The target was the blue light- and temperature-regulated antirepressor BluF, from Alphaproteobacteria: MPLTQLIYASQPFGFDPAMLAGILLDARRYNARDDITGALIVRGDMYLQLLEGPKPKVEATYDRIIQDDRHVNPVRLMHREVQERMFPKWSMLDDPAQSWVWSIAEVRGGALERFSAGQEALKFFQRLAASRCDTAG

The starting design was a 79-residue minibinder: MDKKDLRKLYKEAEKFLDSGDLSLEKFIKGFTKYMFEMSDFKEEVEKSGDKEDKKFFKKIAKKFFKKFRKEYRKLKKSQ

Structure prediction before any mutation:
């Protein structure tokens, strides 16, 4: 079965940890059911998310994400077929911002509108995956 | 953090939402603008570490995002 990998960004309706916790709970439940893995980076007022799994499940999940009113303005940054999962051990890994991810100023300055935004986001997730690779495994 | 400036930001955002005839496009532009302004206050409060300012900011931010989310739900229903 081919695997689909999708990266998107969106604007949450708040800085509230309870809202983020609810989003993560839902994501982990649905992802485990649908054989989806991925990660969520929370950067300022932006969610940046990677999803990977069976194409029909990933596409259906993205359709639900678009309808979710806990965030707004989802922007698809990357959509491709892959041979291996980047985050095989996580139904949804969550991570706070690191200095190598877009700053709030960069997002305000149009980082998401660059032609390179998808490749930049992919590199951020590649770096996250490497840092969370079980160093013992 | 100047509590008066944060209250002013909130009132400006309320006026924006009450202006009527908001399209989804106008909503997103306005929300993005006011969200970045809220983020500036959040950064200022986090840098200062003042517990009273953090509590006040959380209160105003909760109201701000609740109002925007409520308007977003209305816009989605009308599309």
């Amino acid at each position: 079965m081919p695997l689909t990998q999708l990266i998107y960004a969106s604007q949450p309706f708040g800085f509230d940890p309870a809202m983020l916790a609810g989003i993560l709970l839902d994501a982990r439940r649905y992802n485990a059911r649908d054989d989806i893995t991925g990660a969520l980076i929370v950067r300022g007022d932006m969610y940046l998310q990677l999803l990977e799994g069976p194409k029909p499940k990933v596409e259906a999940t993205y359709d639900r994400i678009i309808q979710d009113d806990r965030h707004v303005n989802p922007v698809r940054l990357m959509h491709r077929e892959v041979q291996e999962r980047m985050f095989p051990k996580w139904s949804m890994l969550d991570d706070p911002a690191q200095s190598w991810v877009w700053s709030i100023a960069e997002v305000r300055g149009g980082a998401l509108e660059r032609f390179s935004a998808g490749q930049e986001a992919l590199k951020f997730f590649q770096r996250l995956a490497a840092s969370r690779c079980d160093t013992a495994g | 953090m100047d509590k008066k400036d944060l209250r002013k930001l909130y009132k400006e955002a309320e006026k924006f939402l009450d202006s009527g005839d908001l399209s989804l496009e106008k909503f997103i532009k306005g929300f993005t603008k006011y969200m970045f302004e809220m983020s500036d206050f959040k950064e200022e409060v986090e840098k200062s570490g003042d517990k009273e300012d953090k509590k006040f900011f959380k209160k105003i931010a909760k109201k701000f995002f609740k109002k925007f989310r409520k308007e977003y739900r209305k816009l989605k229903k009308s599309q």

The site centered on a target loop carrying F13, G14 and F15, next to Q11. It also took in D45, the loop from D68 to N73, and a helix bearing I104, V107 and R108. The binder met this surface with its second and third helices, using aromatic side chains around the target's phenylalanines and charged ones opposite the target's D69 and R108. All structures and binding outcomes here were computed, and none was measured. Each design was built from the current lead, initially the starting sequence, and compared with it.

## Design 1: M35I/F68Y

The binder's M35 lay against the target's Q11 and D45, and its F68 against the target's F13. With M35I/F68Y, predicted affinity decreased sharply. No reliable pose emerged, so the new contacts were unknown. A branched isoleucine may have fitted poorly where flexible methionine had been, but the added hydroxyl at 68 could also have been responsible.

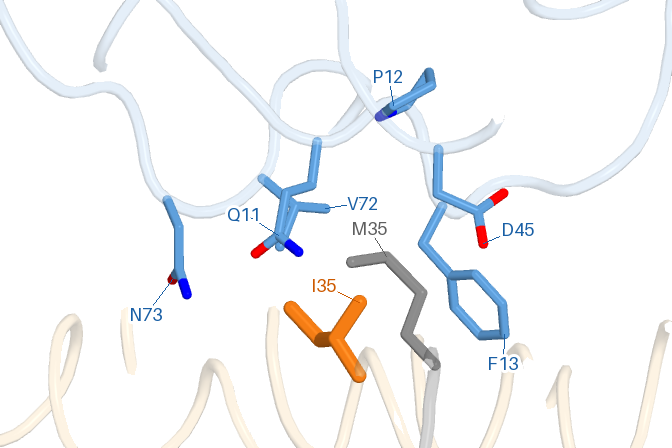
M35I near the target's Q11 and D45, with the old side chain gray, the new one orange and target residues blue. These views use one predicted model apiece and draw its polar contacts as dashes; the text follows the consensus of the predictions, so the two can differ.

## Design 2: F68A/R69A

Both binder residues touched the target's F13. R69 also contacted the target's R70 and held its D69 through a salt bridge and a backbone hydrogen bond. The modelled interaction became much weaker with two alanines, and the binder could not be placed with confidence. Methyl groups probably replaced too little of the lost packing and polar bonding.

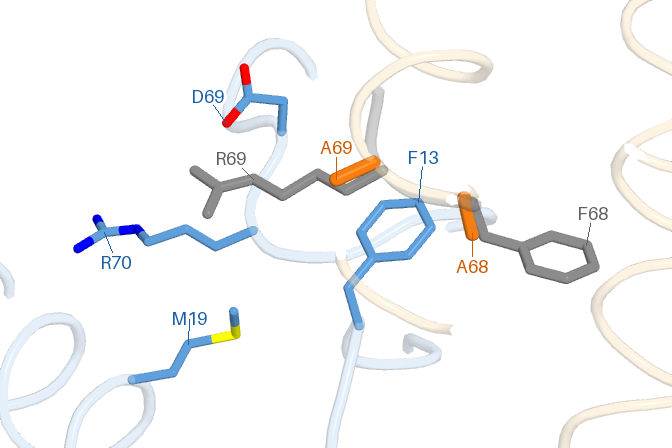
F68A/R69A overlaid on the earlier design's pose, beside the target's F13 and D69.

## Design 3: F31L/F36L

The binder's F31 rested on the target's F13 and V72, while F36 covered the target's I104, V107 and R108. Swapping both for leucine was expected to hurt. L31 kept only F13, L36 kept only R108, and the binder's D40 lost its salt bridge to R108. Leucine seemed too small to span these patches.

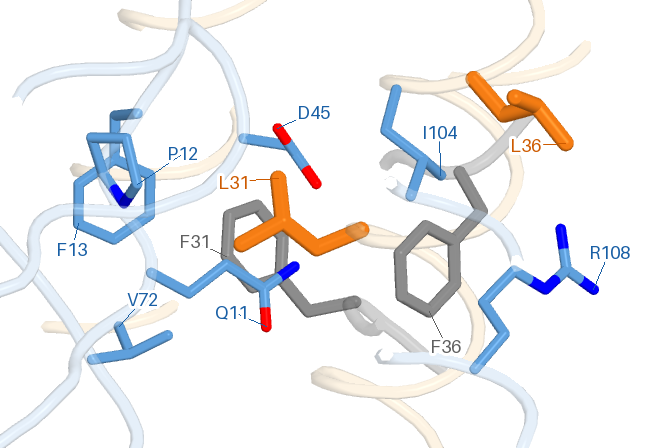
F31L/F36L among the target's F13, V72, I104 and R108.

## Design 4: F68L/R69K

These edits kept a hydrophobic binder residue against the target's F13 and a positive one opposite its D69. Predicted affinity fell steeply, leaving no dependable pose. Lysine lacks arginine's flat, multi-donor tip, so charge alone may have been insufficient, though the smaller residue at 68 could have contributed.

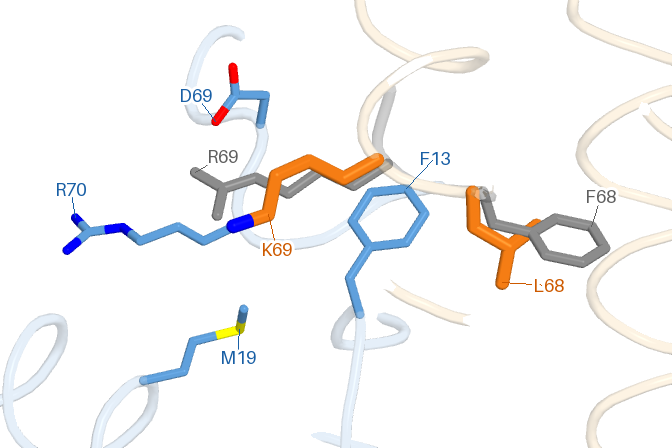
F68L/R69K laid onto the earlier design's pose, near the target's F13 and D69.

## Design 5: F57N/K76R

The binder's F57 packed against the target's F15, and K76 only grazed the target's Q67. The pair of edits was expected to hurt badly, and the complex had no well-defined arrangement. Replacing a large nonpolar partner of F15 with a small amide was a plausible cause, but it was not tested alone.

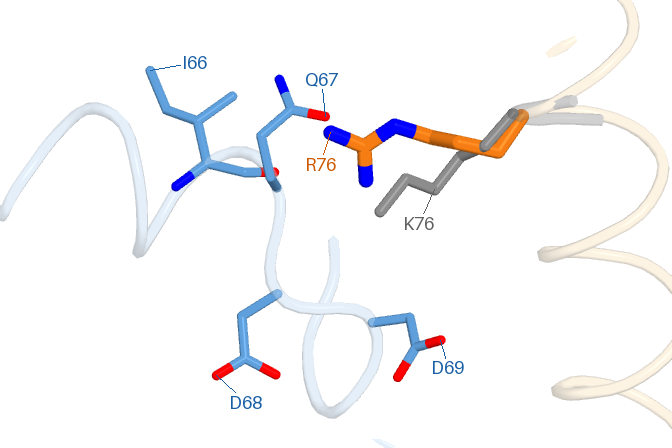
K76R superimposed on the earlier design's pose, by the target's I66 and Q67.

## Design 6: F65L/R69T

The binder's F65 stretched across the target's F13, G14 and F15, while R69 bonded to the target's D69. A far weaker modelled interaction followed, with no trustworthy pose. Both replacements were smaller, and threonine could not form a salt bridge, so the design may have lost two neighboring supports at once.

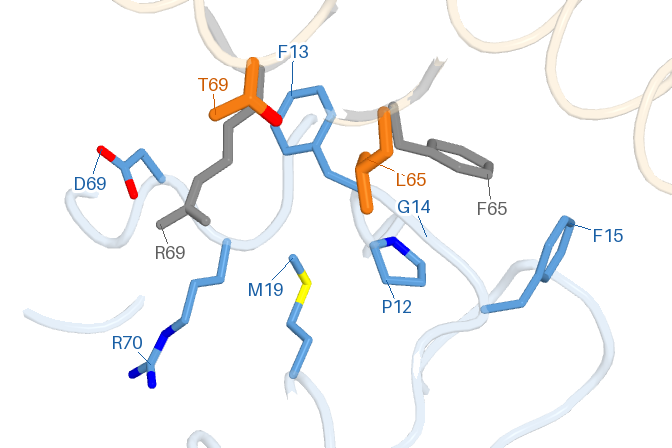
F65L/R69T on the earlier design's pose, with the target's F13, G14, F15 and D69.

## Design 7: F68Y/R73Y

Tyrosines replaced the binder's F68, which touched the target's F13, and R73, which made a second salt bridge to the target's D69. Predicted affinity decreased greatly, and the binder's placement was uncertain. Losing that charge pair may have mattered, although F68Y, shared with design 1, was also a suspect.

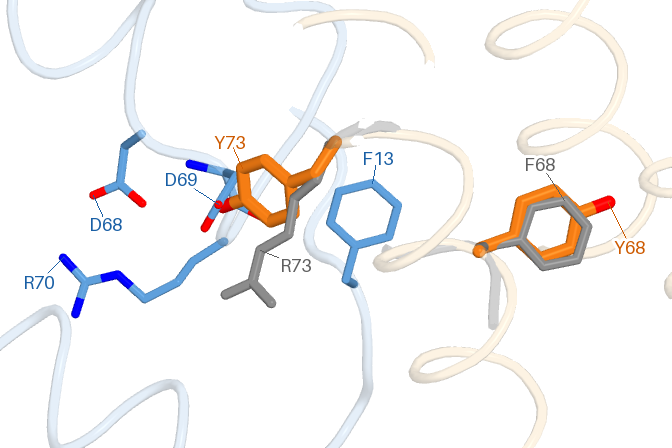
F68Y/R73Y overlaid on the earlier design's pose, near the target's F13 and D69.

## Design 8: F36Y/K58E

The binder's F36 sat on the target's I104, V107 and R108, whereas K58 had no lasting target contact. Predicted affinity increased, and this became the current lead. Y36 retained I104 and R108 but not V107, E58 stayed off the interface, and the binder's R69 picked up the target's M19. Tyrosine may have suited this partly polar patch, but the contacts did not clearly explain the gain.

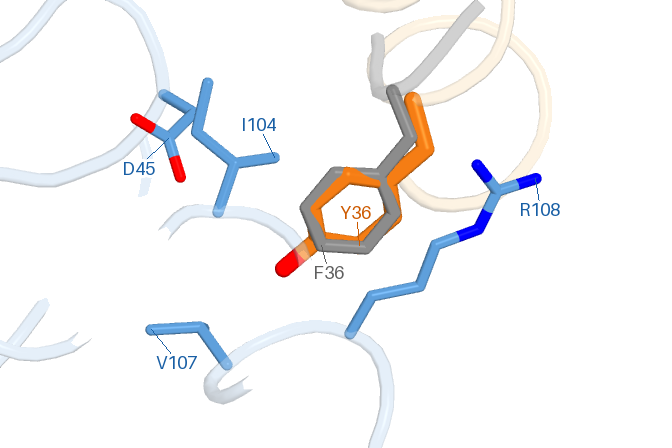
F36Y beside the target's D45, I104, V107 and R108.

## Design 9: D40E/K76R

In the current lead, the binder's D40 paired with the target's R108, and K76 hydrogen-bonded to the backbone of the target's I66 and Q67. The modelled interaction got weaker when both were lengthened. E40 preserved the salt bridge, while R76 engaged Q67 more fully but let go of I66. With other contacts both gained and lost, the cause was unclear.

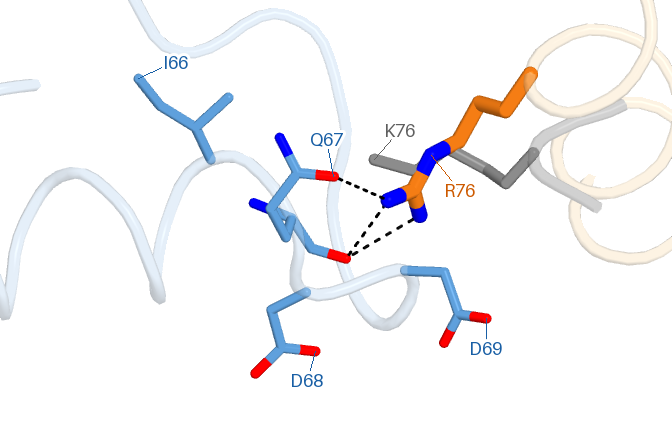
K76R next to the target's I66 and Q67.

## Design 10: Y36K/R69L

The binder's Y36 touched the target's I104 and R108, and R69 touched the target's F13 and M19 while bonding to its D69. These edits were expected to hurt severely, and no convincing pose was found. Lysine probably brought positive charge near R108, while leucine could make neither of the polar bonds to D69.

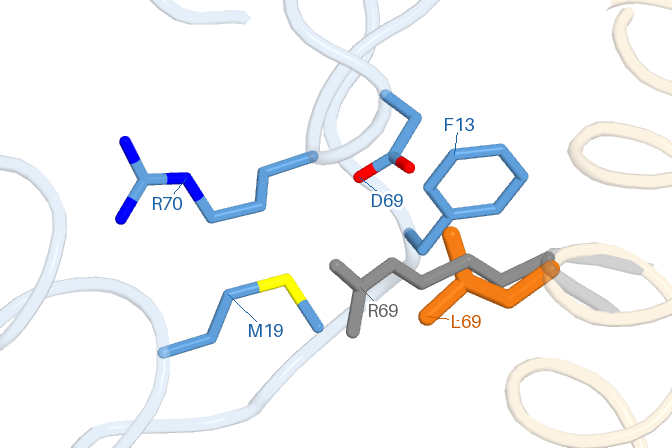
R69L laid onto the earlier design's pose, among the target's F13, M19 and D69.

## Design 11: K42R/R69Q

The binder's K42 had no persistent contact in the current lead, while R69 linked the target's F13, M19 and D69. Predicted affinity went down. R42 reached the target's F15, and Q69 kept F13 and the backbone hydrogen bond but lost M19 and the salt bridge. That suggested a neutral donor could do only part of arginine's job.

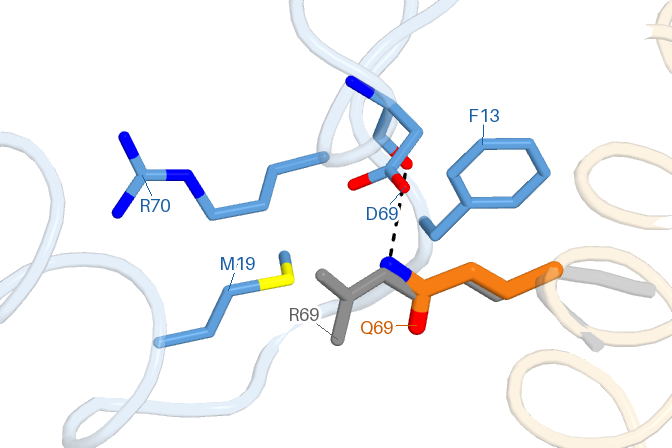
R69Q with the target's F13, M19 and D69.

## Design 12: F68L/K76R

The binder's F68 leaned on the target's F13, and K76 bonded to the target backbone at I66 and Q67. The result was a weaker modelled interaction. L68 still touched F13, and R76 again gave up I66 for closer contact with Q67. The recurring trade hinted that lysine suited this backbone better, though the leucine could have shared the blame.

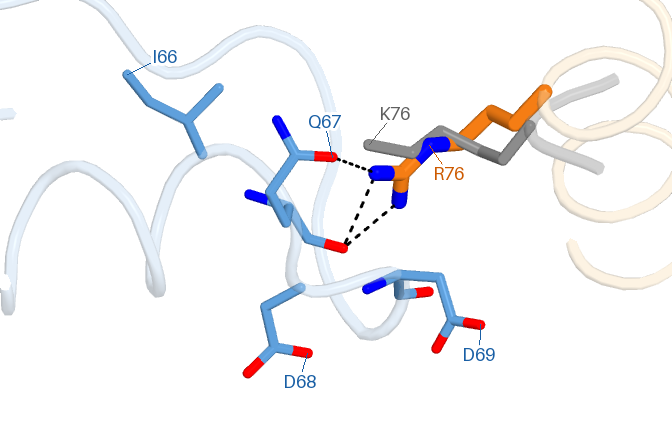
K76R facing the target's I66, Q67 and D68.

## Design 13: I28G/F68Q

Two hydrophobic binder residues were replaced: I28, which lay on the target's V72 and N73, and F68, on the target's F13. The edits were expected to help, and the design took over as the current lead. G28 made a backbone hydrogen bond to N73, and Q68 still touched F13. The binder's T32 also gained a hydrogen bond to N73, and its Y72 one to the backbone of the target's H71. Removing isoleucine may have let the helix settle against this loop, though neither edit was isolated.

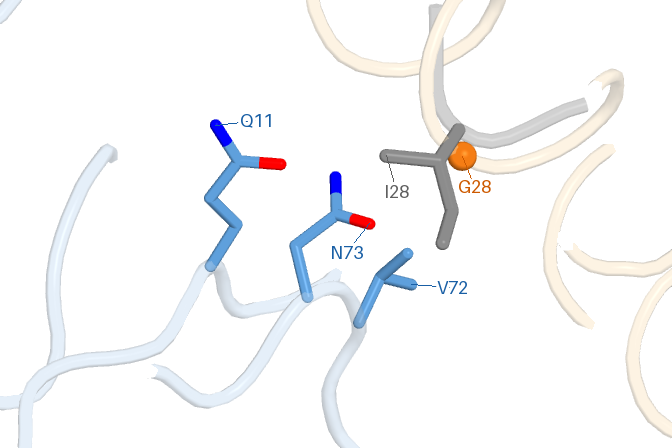
I28G near the target's Q11, V72 and N73.

## Design 14: F31V/M35S

The binder's F31 now packed against the target's Q11, F13 and V72, with M35 on the target's Q11 and D45. Shrinking both brought a large decrease in predicted affinity. V31 only brushed Q11 and V72, and S35 hydrogen-bonded to Q11. One new polar bond apparently could not make up for so much lost packing.

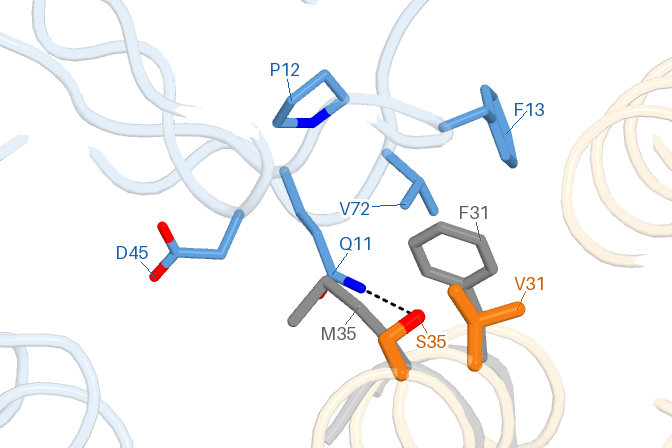
F31V/M35S among the target's Q11, F13, D45 and V72.

## Design 15: T32N/Q68I

The binder's T32 hydrogen-bonded to both Q11 and N73 of the target, and Q68 contacted the target's F13. The modelled interaction weakened. I68 maintained the F13 contact, but N32 bonded only to Q11. Threonine's hydroxyl may have been better placed to bridge the two target amides.

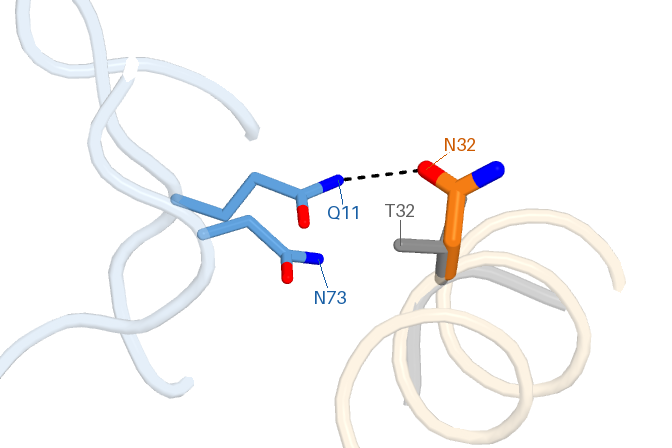
T32N by the target's Q11 and N73.

## Design 16: T32V/R73K

These edits changed the binder's T32, bonded to the target's Q11 and N73, and R73, paired with the target's D69. Predicted affinity dropped a long way, and no pose could be trusted. Valine has threonine's shape without its hydroxyl, and lysine has arginine's charge with less reach, so either could have disrupted a polar anchor.

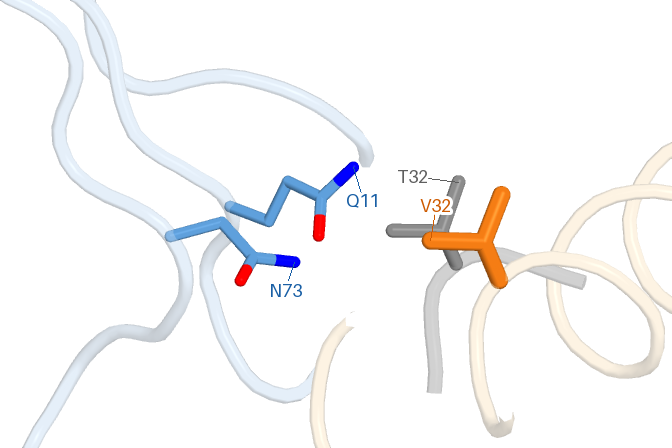
T32V superimposed on the earlier design's pose, near the target's Q11 and N73.

## Design 17: R7L/S39I

The binder's R7, in the first helix, made no regular target contact, and S39 hardly reached the target's I104. The modelled interaction got stronger, making this the current lead. L7 remained out of contact, but I39 packed against the target's F15, D45 and I104. The binder's Y36 gained a hydrogen bond to D45, and its K42 touched F15. Isoleucine probably filled a gap that serine had left, although a contribution from R7L could not be excluded.

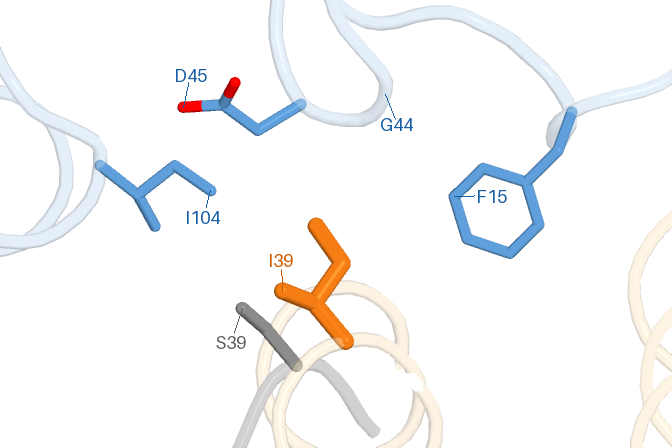
S39I among the target's F15, G44, D45 and I104.

## Design 18: F31H/Y36K

The binder's F31 contacted the target's Q11, F13 and V72. Y36 lay against the target's D45, I104 and R108, hydrogen-bonding to the first. Predicted affinity decreased substantially. H31 kept its neighbors and added a hydrogen bond to the backbone of the target's P12, but K36 lost D45 and put its charge close to R108. Repulsion was a likely factor, consistent with design 10, and histidine's polarity may have added a cost.

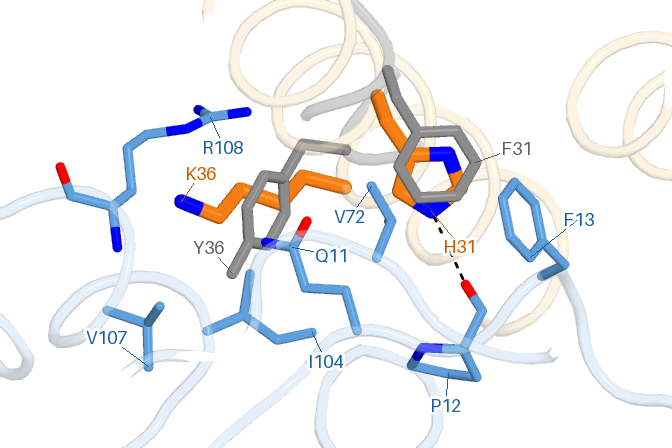
F31H/Y36K with the target's P12, F13, I104 and R108.

## Design 19: G28K/E58K

The binder's G28 bonded through its backbone to the target's N73, while E58 had no stable target contact. Predicted affinity was essentially unchanged, so the current lead stayed. K28 preserved the backbone bond and packed on N73, and K58 remained off the interface. Barring effects that cancelled, neither glycine at 28 nor glutamate at 58 seemed essential.

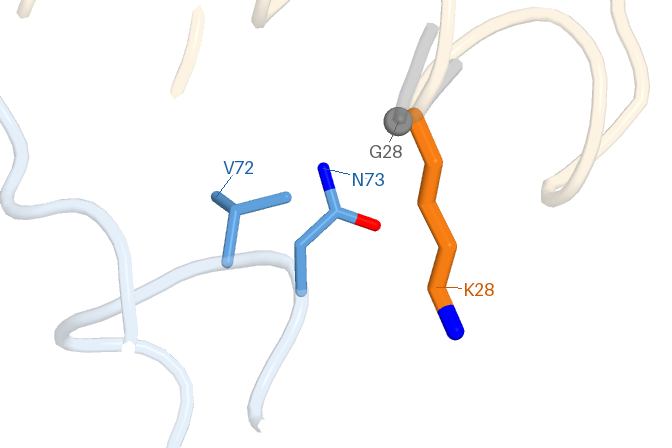
G28K beside the target's V72 and N73.

## The final design

Design 17 was the best overall, carrying R7L/I28G/F36Y/S39I/K58E/F68Q. Its predicted affinity was far higher than the starting design's, and its interface was modelled with confidence.

Its sequence was: MDKKDLLKLYKEAEKFLDSGDLSLEKFGKGFTKYMYEMIDFKEEVEKSGDKEDKKFFEKIAKKFFKKQRKEYRKLKKSQ

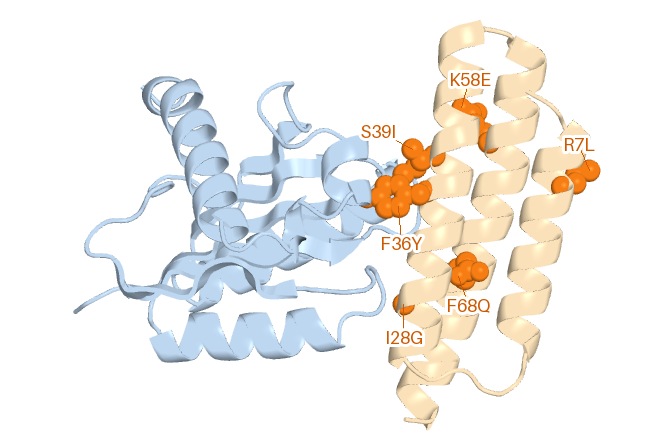
The whole final complex, with the target pale blue, the binder pale orange and side chains that differ from the start as orange spheres.

## What the predictions favored

Because edits came in pairs, each positional preference was an inference. The predictions favored large nonpolar binder residues around the target's Q11 to F15: F31, M35, F57 and F65, with isoleucine at 39 reaching between the target's F15 and I104. Binder position 68 did not need a ring, since glutamine served there in the best design.

Polar anchors surrounded this core. The predictions favored binder arginines at 69 and 73 for the target's D69, threonine at 32 for the target's Q11 and N73, and lysine at 76 for the backbone of the target's I66 and Q67. Near the target's D45 and R108, they favored tyrosine at binder position 36 and aspartate at 40. At 28, a backbone bond to the target's N73 was available to glycine or lysine.

The changes to avoid, by these predictions, were shrinking the nonpolar core, placing positive charge beside the target's R108, and replacing the polar anchors, even with close chemical relatives.